How can a small helical protein grip a surface made mostly of loops? The site on this target, a gamma carbonic anhydrase family protein from Planctomycetota, mixes nonpolar side chains with exposed backbone and scattered charges. Covering nonpolar atoms is generally favorable, but polar groups that lose their water need new partners.

Target sequence: MMANGWLVRERDAWVATTAVVTGDVDLMPDANVWYGSSLRGDEARITIGARTNIQDNCVVHCDPGEPIVVGEDCTIGHGAVLHGLRIGDRCLVGMNAVILQRSVIGDECLIGAGAVVTEGMQVPPRSVVLGVPGKIVRQVTPEEVASFRAAAKGYVDLALRTCGKLHERPL

Starting binder, 74 residues long: MRLSLREIVEMALEAAELGDGYARHPANPPEMREFFAEQLERLQEIARAPDEELDELLDAFNAAFEEFYERLRR

Computed backbone of the complex, before any changes:
């Protein structure tokens, strides 16, 4: 394990040196957690699926007895807030979105930036959810699913390239 | 315990304020930066409005997001 740089290999996943990952957190292979994010599995288990990226400054925190499960190949955008929820595979959660407890988001969904998925909301596969409170506004297109896959792959590649870089900062 | 519309708005505002730096980052397209700056200001105004006005104000706010996402798709 190279400990130099801003992103380190944690078993089969990547974790930024500025991220906080505590408690019962299961990071599946090539999951990648970026700068300043806080994943707190103190009250229940958090599972982050394979190749899913948790971008900068996200908050993932479960309530007692309410585990969080995020599927494979997802993108969780900068500043998203996730509480006690289930997200399927190949989803894109936009920056600053808020996903509340016991919501169930199916595979291949787009949650718009700034949207609030309310408690217990049931989001069928291939839905686009926008707004405050969030509403299903249309179906995800095949082109959008392809872009979700590409984004997840791109972040795995970025994690690989970023890992082990020496931090060079002039003083 | 079910969150009120007021509480949902306040939650959205808090997230938007915390993430404002990323939304306004120069690496984002200019039209995206402008849009999110405007929507943060609108959400701040909505948060200050009386409860009975929230539905109508949020309808307008959400319509702007739908329009923005349609433009991005094209």
């Amino acid at each position: 394990m190279m400990a130099n740089g801003w992103l380190v290999r944690e078993r089969d996943a990547w974790v930024a040196t500025t991220a906080v990952v505590t408690g019962d957190v299961d990071l599946m292979p090539d999951a990648n957690v970026w700068y300043g994010s806080s994943l707190r599995g103190d009250e229940a288990r958090i599972t982050i699926g394979a190749r899913t990226n948790i971008q900068d400054n996200c908050v993932v925190h479960c309530d007692p007895g309410e585990p969080i499960v995020v599927g494979e190949d997802c993108t969780i955008g900068h500043g998203a807030v996730l509480h006690g929820l289930r997200i399927g595979d190949r989803c894109l959660v936009g920056m600053n979105a808020v996903i509340l407890q016991r919501s169930v988001i199916g595979d291949e969904c787009l949650i718009g930036a700034g949207a609030v998925v309310t408690e217990g909301m049931q989001v069928p596969p291939r839905s686009v959810v926008l707004g405050v409170p969030g509403k299903i506004v249309r179906q995800v297109t095949p082109e959008e699913v392809a872009s979700f896959r590409a984004a997840a792959k791109g972040y795995v590649d970025l994690a690989l390239r970023t890992c082990g870089k020496l931090h060079e900062r002039p003083l | 315990m079910r969150l009120s519309l007021r509480e949902i708005v306040e939650m959205a505002l808090e997230a938007a304020e915390l993430g404002d730096g990323y939304a306004r980052h120069p690496a984002n397209p200019p039209e995206m930066r402008e849009f999110f700056a405007e929507q943060l200001e609108r959400l701040q105004e909505i948060a200050r409005a009386p409860d009975e006005e929230l539905d109508e104000l949020l309808d307008a706010f959400n319509a702007a997001f739908e329009e923005f996402y349609e433009r991005l798709r094209r």

All structures and binding outcomes here are computed, not measured. Each step makes one or more swaps in the parent, the best binder so far.

Q: Step 1 swaps A to Y at position 16, in the binder's first helix. What does the larger side chain do?

A: It is predicted to boost binding. Alanine only grazes target N96, whereas tyrosine rests against target G114 and hydrogen bonds to its backbone. Glycine leaves its backbone accessible, so a side chain with reach and a polar tip probably suits this spot. Y16 is carried forward.

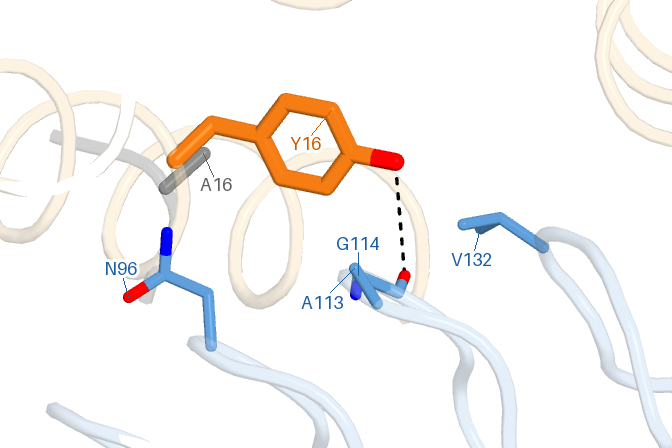
A to Y at position 16, with the old side chain gray, the new one orange, and target N96, A113, G114 and V132 blue. In every panel, a dashed line is a polar contact in that particular model; the text goes by what most predictions agree on, which may be fewer bonds.

Q: Step 2 swaps L to Y at position 3, in the binder's opening loop. How does it compare?

A: It ranks worse and is dropped. Leucine skims target L100 and E119, and tyrosine lies more fully against both. The added contact does not explain the decline.

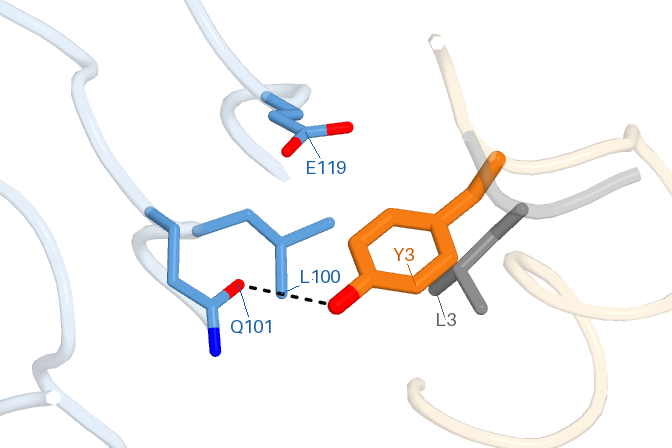
L to Y at position 3, beside target L100, Q101 and E119.

Q: What follows from step 3, A to V at position 15 in the first helix?

A: The variant scores above the parent. Alanine hardly reaches target N96 and V98, while valine nestles against both, plausibly filling a small gap with its branched side chain. Binder L58 loses its contact with target V132, but V15 is kept.

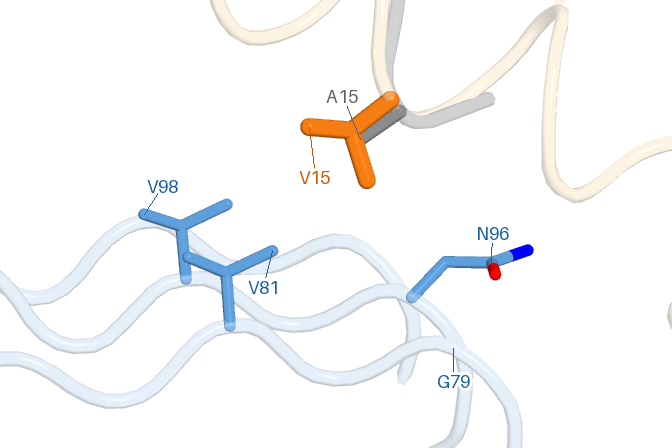
A to V at position 15, with target G79, V81, N96 and V98.

Q: Step 4 swaps E to Q at position 66, in the third helix. Does removing a charge matter?

A: The swap is predicted to diminish binding, so E66 stays. Both side chains lie against target L130 and V137, leaving the result unexplained by contacts. A longer-range benefit of the negative charge is one possibility.

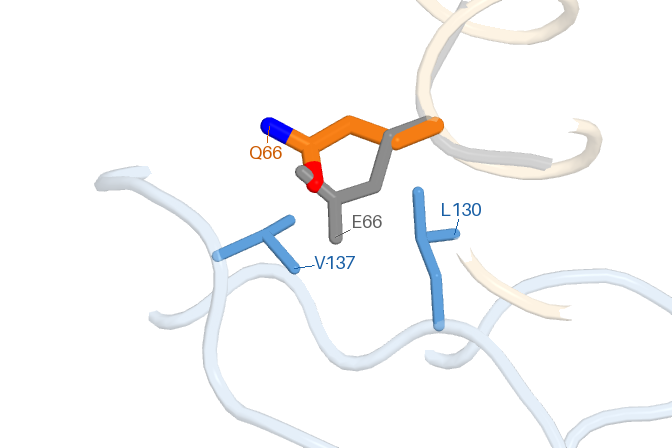
E to Q at position 66, next to target L130 and V137.

Q: Step 5 combines L to Y at position 3, M to L at position 11, Y to A at position 16 and F to E at position 65. How does the set fare?

A: It ranks lower, and the parent stands. In the first helix, A16 gives up the hydrogen bond to target G114, and L11 holds target V98 and L100 but lacks methionine's contact with V116. Binder Y3 trades a backbone hydrogen bond to target E119 for packing against L100 and E119. In the third helix, E65 touches the target as lightly as phenylalanine does, but brings a charge near nonpolar A113 and L130.

Binder G19 also loses its backbone hydrogen bond to target N96, although binder I8 and L58 regain target V116 and V132, respectively. The lost bonds may contribute, but no swap is isolated.

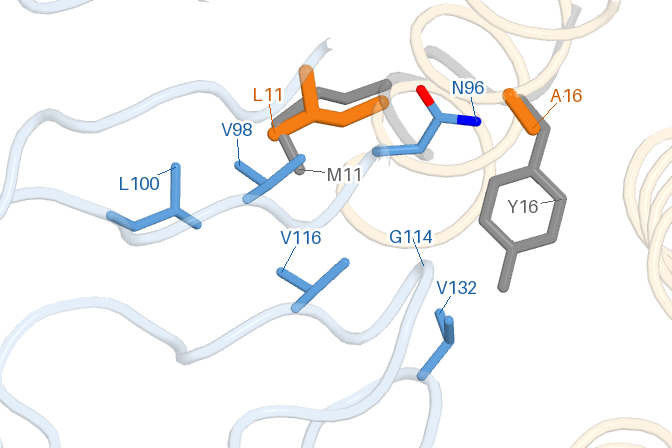
M to L at position 11 and Y to A at position 16, with target N96, V98, L100, G114 and V116.

Q: Step 6 swaps L to H at position 3, G to I at position 19, N to Q at position 62 and R to D at position 73. What happens?

A: The design scores far below the parent and is discarded. It has no reliable placement on the target, so only the old contacts offer clues. In the third helix, binder N62 hydrogen bonds to the backbone of target V132, a spacing that longer glutamine may upset. In the first, binder G19 bonds through its backbone to target N96, perhaps leaving little room for isoleucine. The other swaps alter binder L3, whose backbone bonds to target E119, and reverse a positive charge near target R138. Any could contribute.

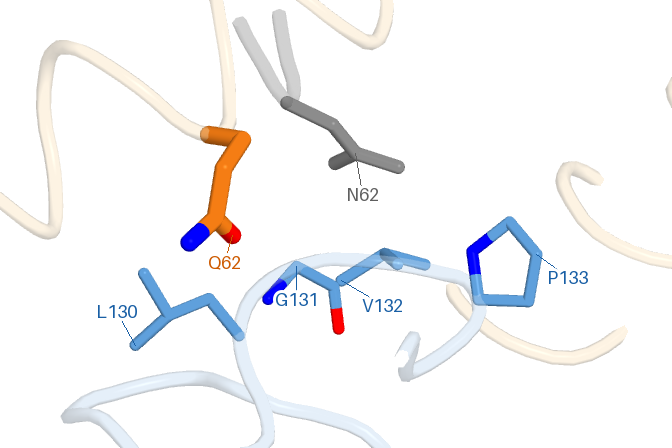
N to Q at position 62, with target L130, G131, V132 and P133.

Q: How does step 7 do, with M to Y at position 11, V to R at position 15, N to Y at position 62 and R to N at position 73?

A: It is far inferior by the score, and nothing is kept. No dependable complex emerges. In the parent, binder M11 and V15 together cover target V98, L100 and V116, a nonpolar patch that may reject arginine's charge or tyrosine's shape. Binder Y62 could crowd the target loop at G131 and V132. Removing the positive charge near target R138 does not rescue the combination.

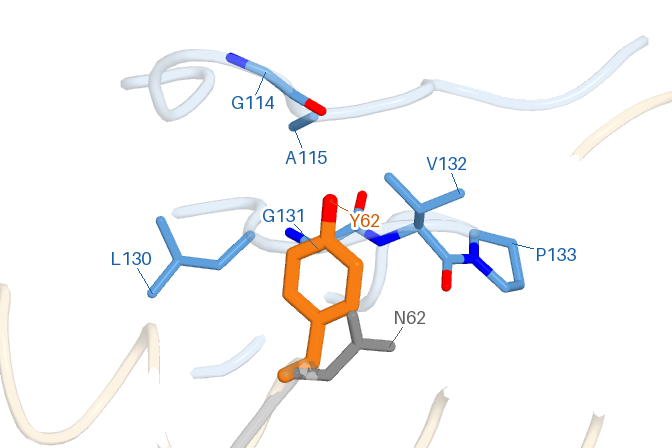
N to Y at position 62, overlaid on the parent's pose, near target G114, G131, V132 and P133.

Q: Step 8 swaps R to K at position 2, L to Y at position 3, Y to Q at position 16 and F to Y at position 61. Where does it rank?

A: It ranks higher, and all four swaps enter the parent. Binder Q16 preserves tyrosine's packing and hydrogen bond at target G114, suggesting that a ring is unnecessary there. Binder Y3 lies against target L100 and E119 in place of the earlier backbone bond. Like their predecessors, binder K2 in the loop brushes target E119, and binder Y61 in the third helix rests on target V132.

Elsewhere, binder I8 gains target V116 and P133, and binder V15 gains target V81, while binder M11 loses target V98 and V116. No single swap earns the credit, particularly as Y3 alone ranks worse in step 2.

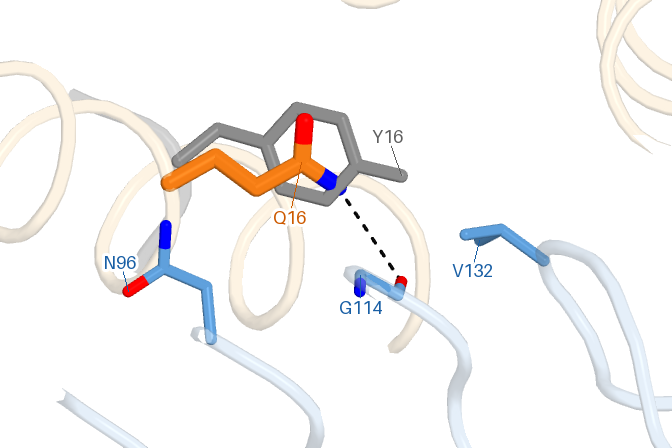
Y to Q at position 16, with target N96, G114 and V132.

Q: Step 9 swaps V to L at position 9, in the first helix. What is the effect of an extra carbon?

A: The design ranks about level with the parent, which keeps V9. Either residue only skims target V132, so the added length appears to buy nothing.

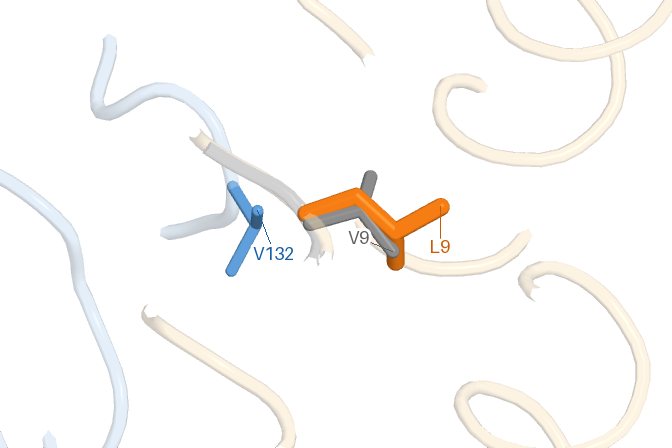
V to L at position 9, near target V132.

Q: What comes of step 10, L to A at position 58 in the third helix?

A: Predicted binding diminishes sharply, and L58 remains. Leucine leans on target V132, whereas the alanine variant cannot be placed with confidence. Shortening the side chain probably removes nonpolar cover, and may also loosen the binder's own helical bundle.

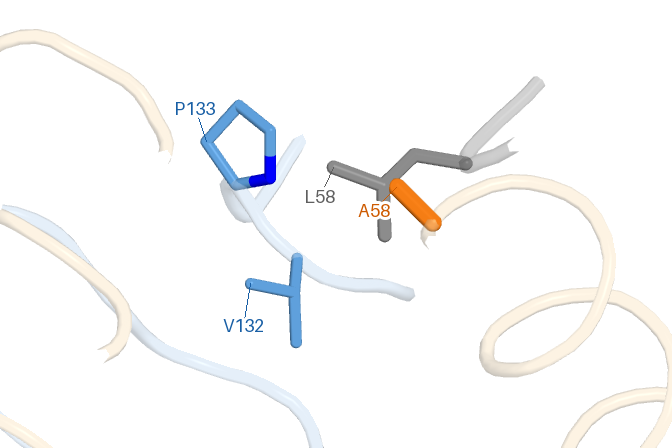
L to A at position 58, beside target V132 and P133.

Q: Step 11 swaps G to F at position 19, F to Y at position 36, N to D at position 62 and R to I at position 73. What is the result?

A: It ranks far worse and is set aside. Its bound arrangement is uncertain. Aspartate lacks asparagine's side-chain hydrogen bond donor, which could cost the link to target V132, and phenylalanine may crowd target N96. Binder F36, in the second helix, meets nonpolar target M95 and A113, where an added hydroxyl might lack a partner. Isoleucine removes the charge near target R138, but these effects cannot be separated.

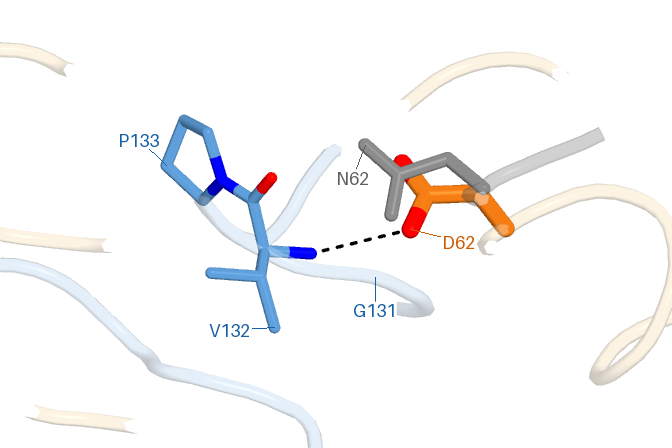
N to D at position 62, with target G131, V132 and P133.

Q: Step 12 swaps F to K at position 65, in the third helix. How does lysine compare?

A: It scores far below phenylalanine, which stays. Binder F65 makes only glancing contact with target A113 and L130, yet the variant has no trustworthy docked position. The ring may support the binder's fold, or occupy a sheltered space unsuited to charge. Both readings are compatible with E65 in step 5.

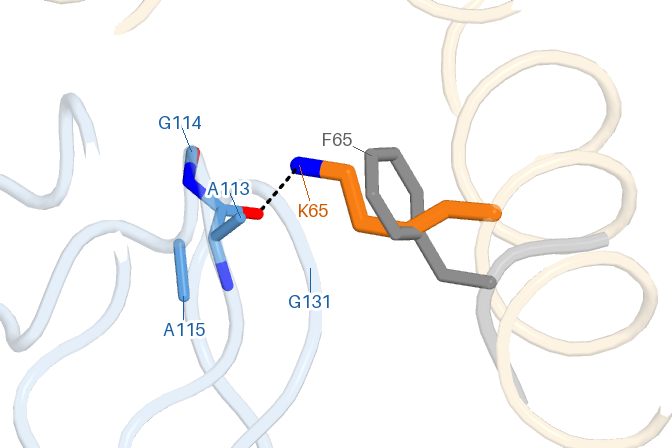
F to K at position 65, with target A113, G114, A115 and G131.

Q: Step 13 swaps M to K at position 1, Y to R at position 3, A to V at position 12 and L to F at position 58. How do they add up?

A: Together they rank far lower, leaving the parent unchanged. The binder's loop gains contacts: K1 bonds through its backbone to target R102, which methionine only grazes. Binder R3 keeps tyrosine's packing and adds a hydrogen bond to target Q101 and a salt bridge with E119. Binder F65 and R73 also settle against target A113 and R138, respectively, and binder F58 still meets target V132.

However, binder V12 loses alanine's fit against target V132 and merely brushes V116. Binder L5 and I8 leave target P133, and binder Q16 loses its bond to target G114. Added bulk may displace the first helix, outweighing the gains.

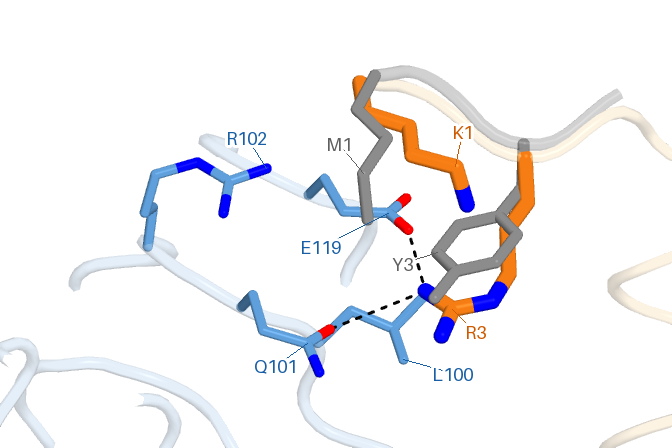
Y to R at position 3 and M to K at position 1, with target L100, Q101, R102 and E119.

Q: Step 14 swaps Q to H at position 16. What does a different polar side chain do?

A: It is predicted to diminish binding greatly, so Q16 is retained. Histidine loses both the packing and the hydrogen bond at target G114 and, like alanine, scarcely reaches target N96. Its short, rigid side chain probably cannot place a polar group where glutamine or tyrosine can.

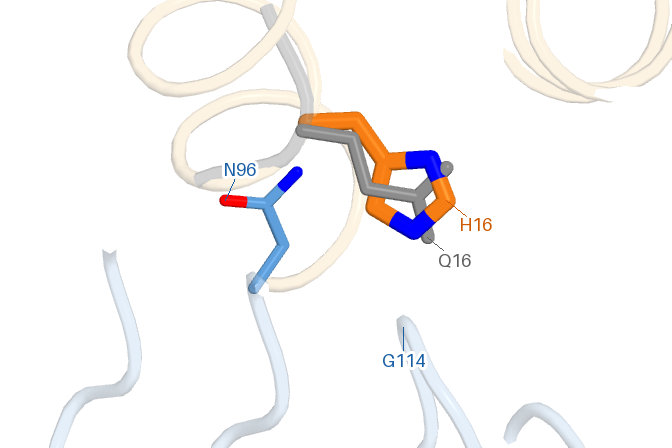
Q to H at position 16, beside target N96 and G114.

Q: How does step 15, V to E at position 9 in the first helix, turn out?

A: By the score it is far inferior, and V9 stays. Valine touches target V132 only lightly, and the variant yields no reliable complex. Since leucine is tolerated, the likely cost is a charge in nonpolar surroundings, though the contacts cannot establish this.

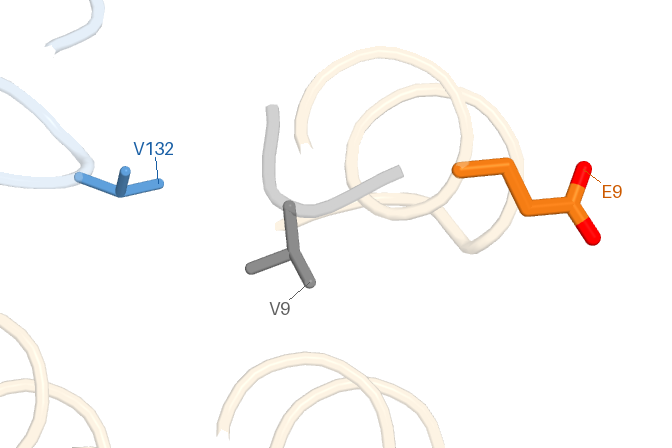
V to E at position 9, overlaid on the parent's pose, near target V132.

The best design overall comes from step 8. It carries K2, Y3, V15, Q16 and Y61, ranks far better than the start, and has a confidently predicted interface.

Final sequence: MKYSLREIVEMALEVQELGDGYARHPANPPEMREFFAEQLERLQEIARAPDEELDELLDAYNAAFEEFYERLRR

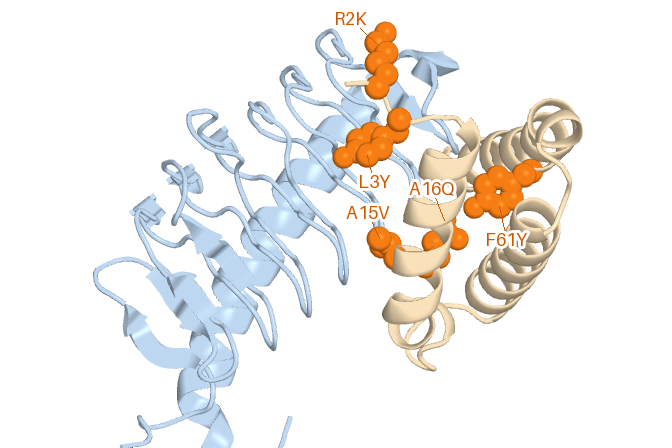
The whole final complex, with the target pale blue, the binder pale orange, and side chains that differ from the start as orange spheres.

The predictions favor a binder that covers the target's nonpolar patches with closely fitting side chains. Binder L5 and I8 meet target P133, binder A12, L58 and Y61 gather around target V132, and binder M11 covers target L100. A small branched residue at binder position 15 suits target V81, N96 and V98. The binder's aromatic Y22, F36 and Y69 extend the interface over target H78, M95 and L130, respectively, though none is tested alone.

They also favor polar tips that reach the target's backbone: glutamine or tyrosine at binder position 16 for target G114, binder N62 for target V132, and binder Y69 for target A113. Glutamate is preferred to glutamine at binder position 66, and binder E70 pairs with target R138.

On the binder, the predictions argue against charge at positions 9 and 65, alanine at 58, and alanine or histidine at 16. Enlarging A12 or G19 and replacing N62 also look risky, although that evidence comes only from combined swaps.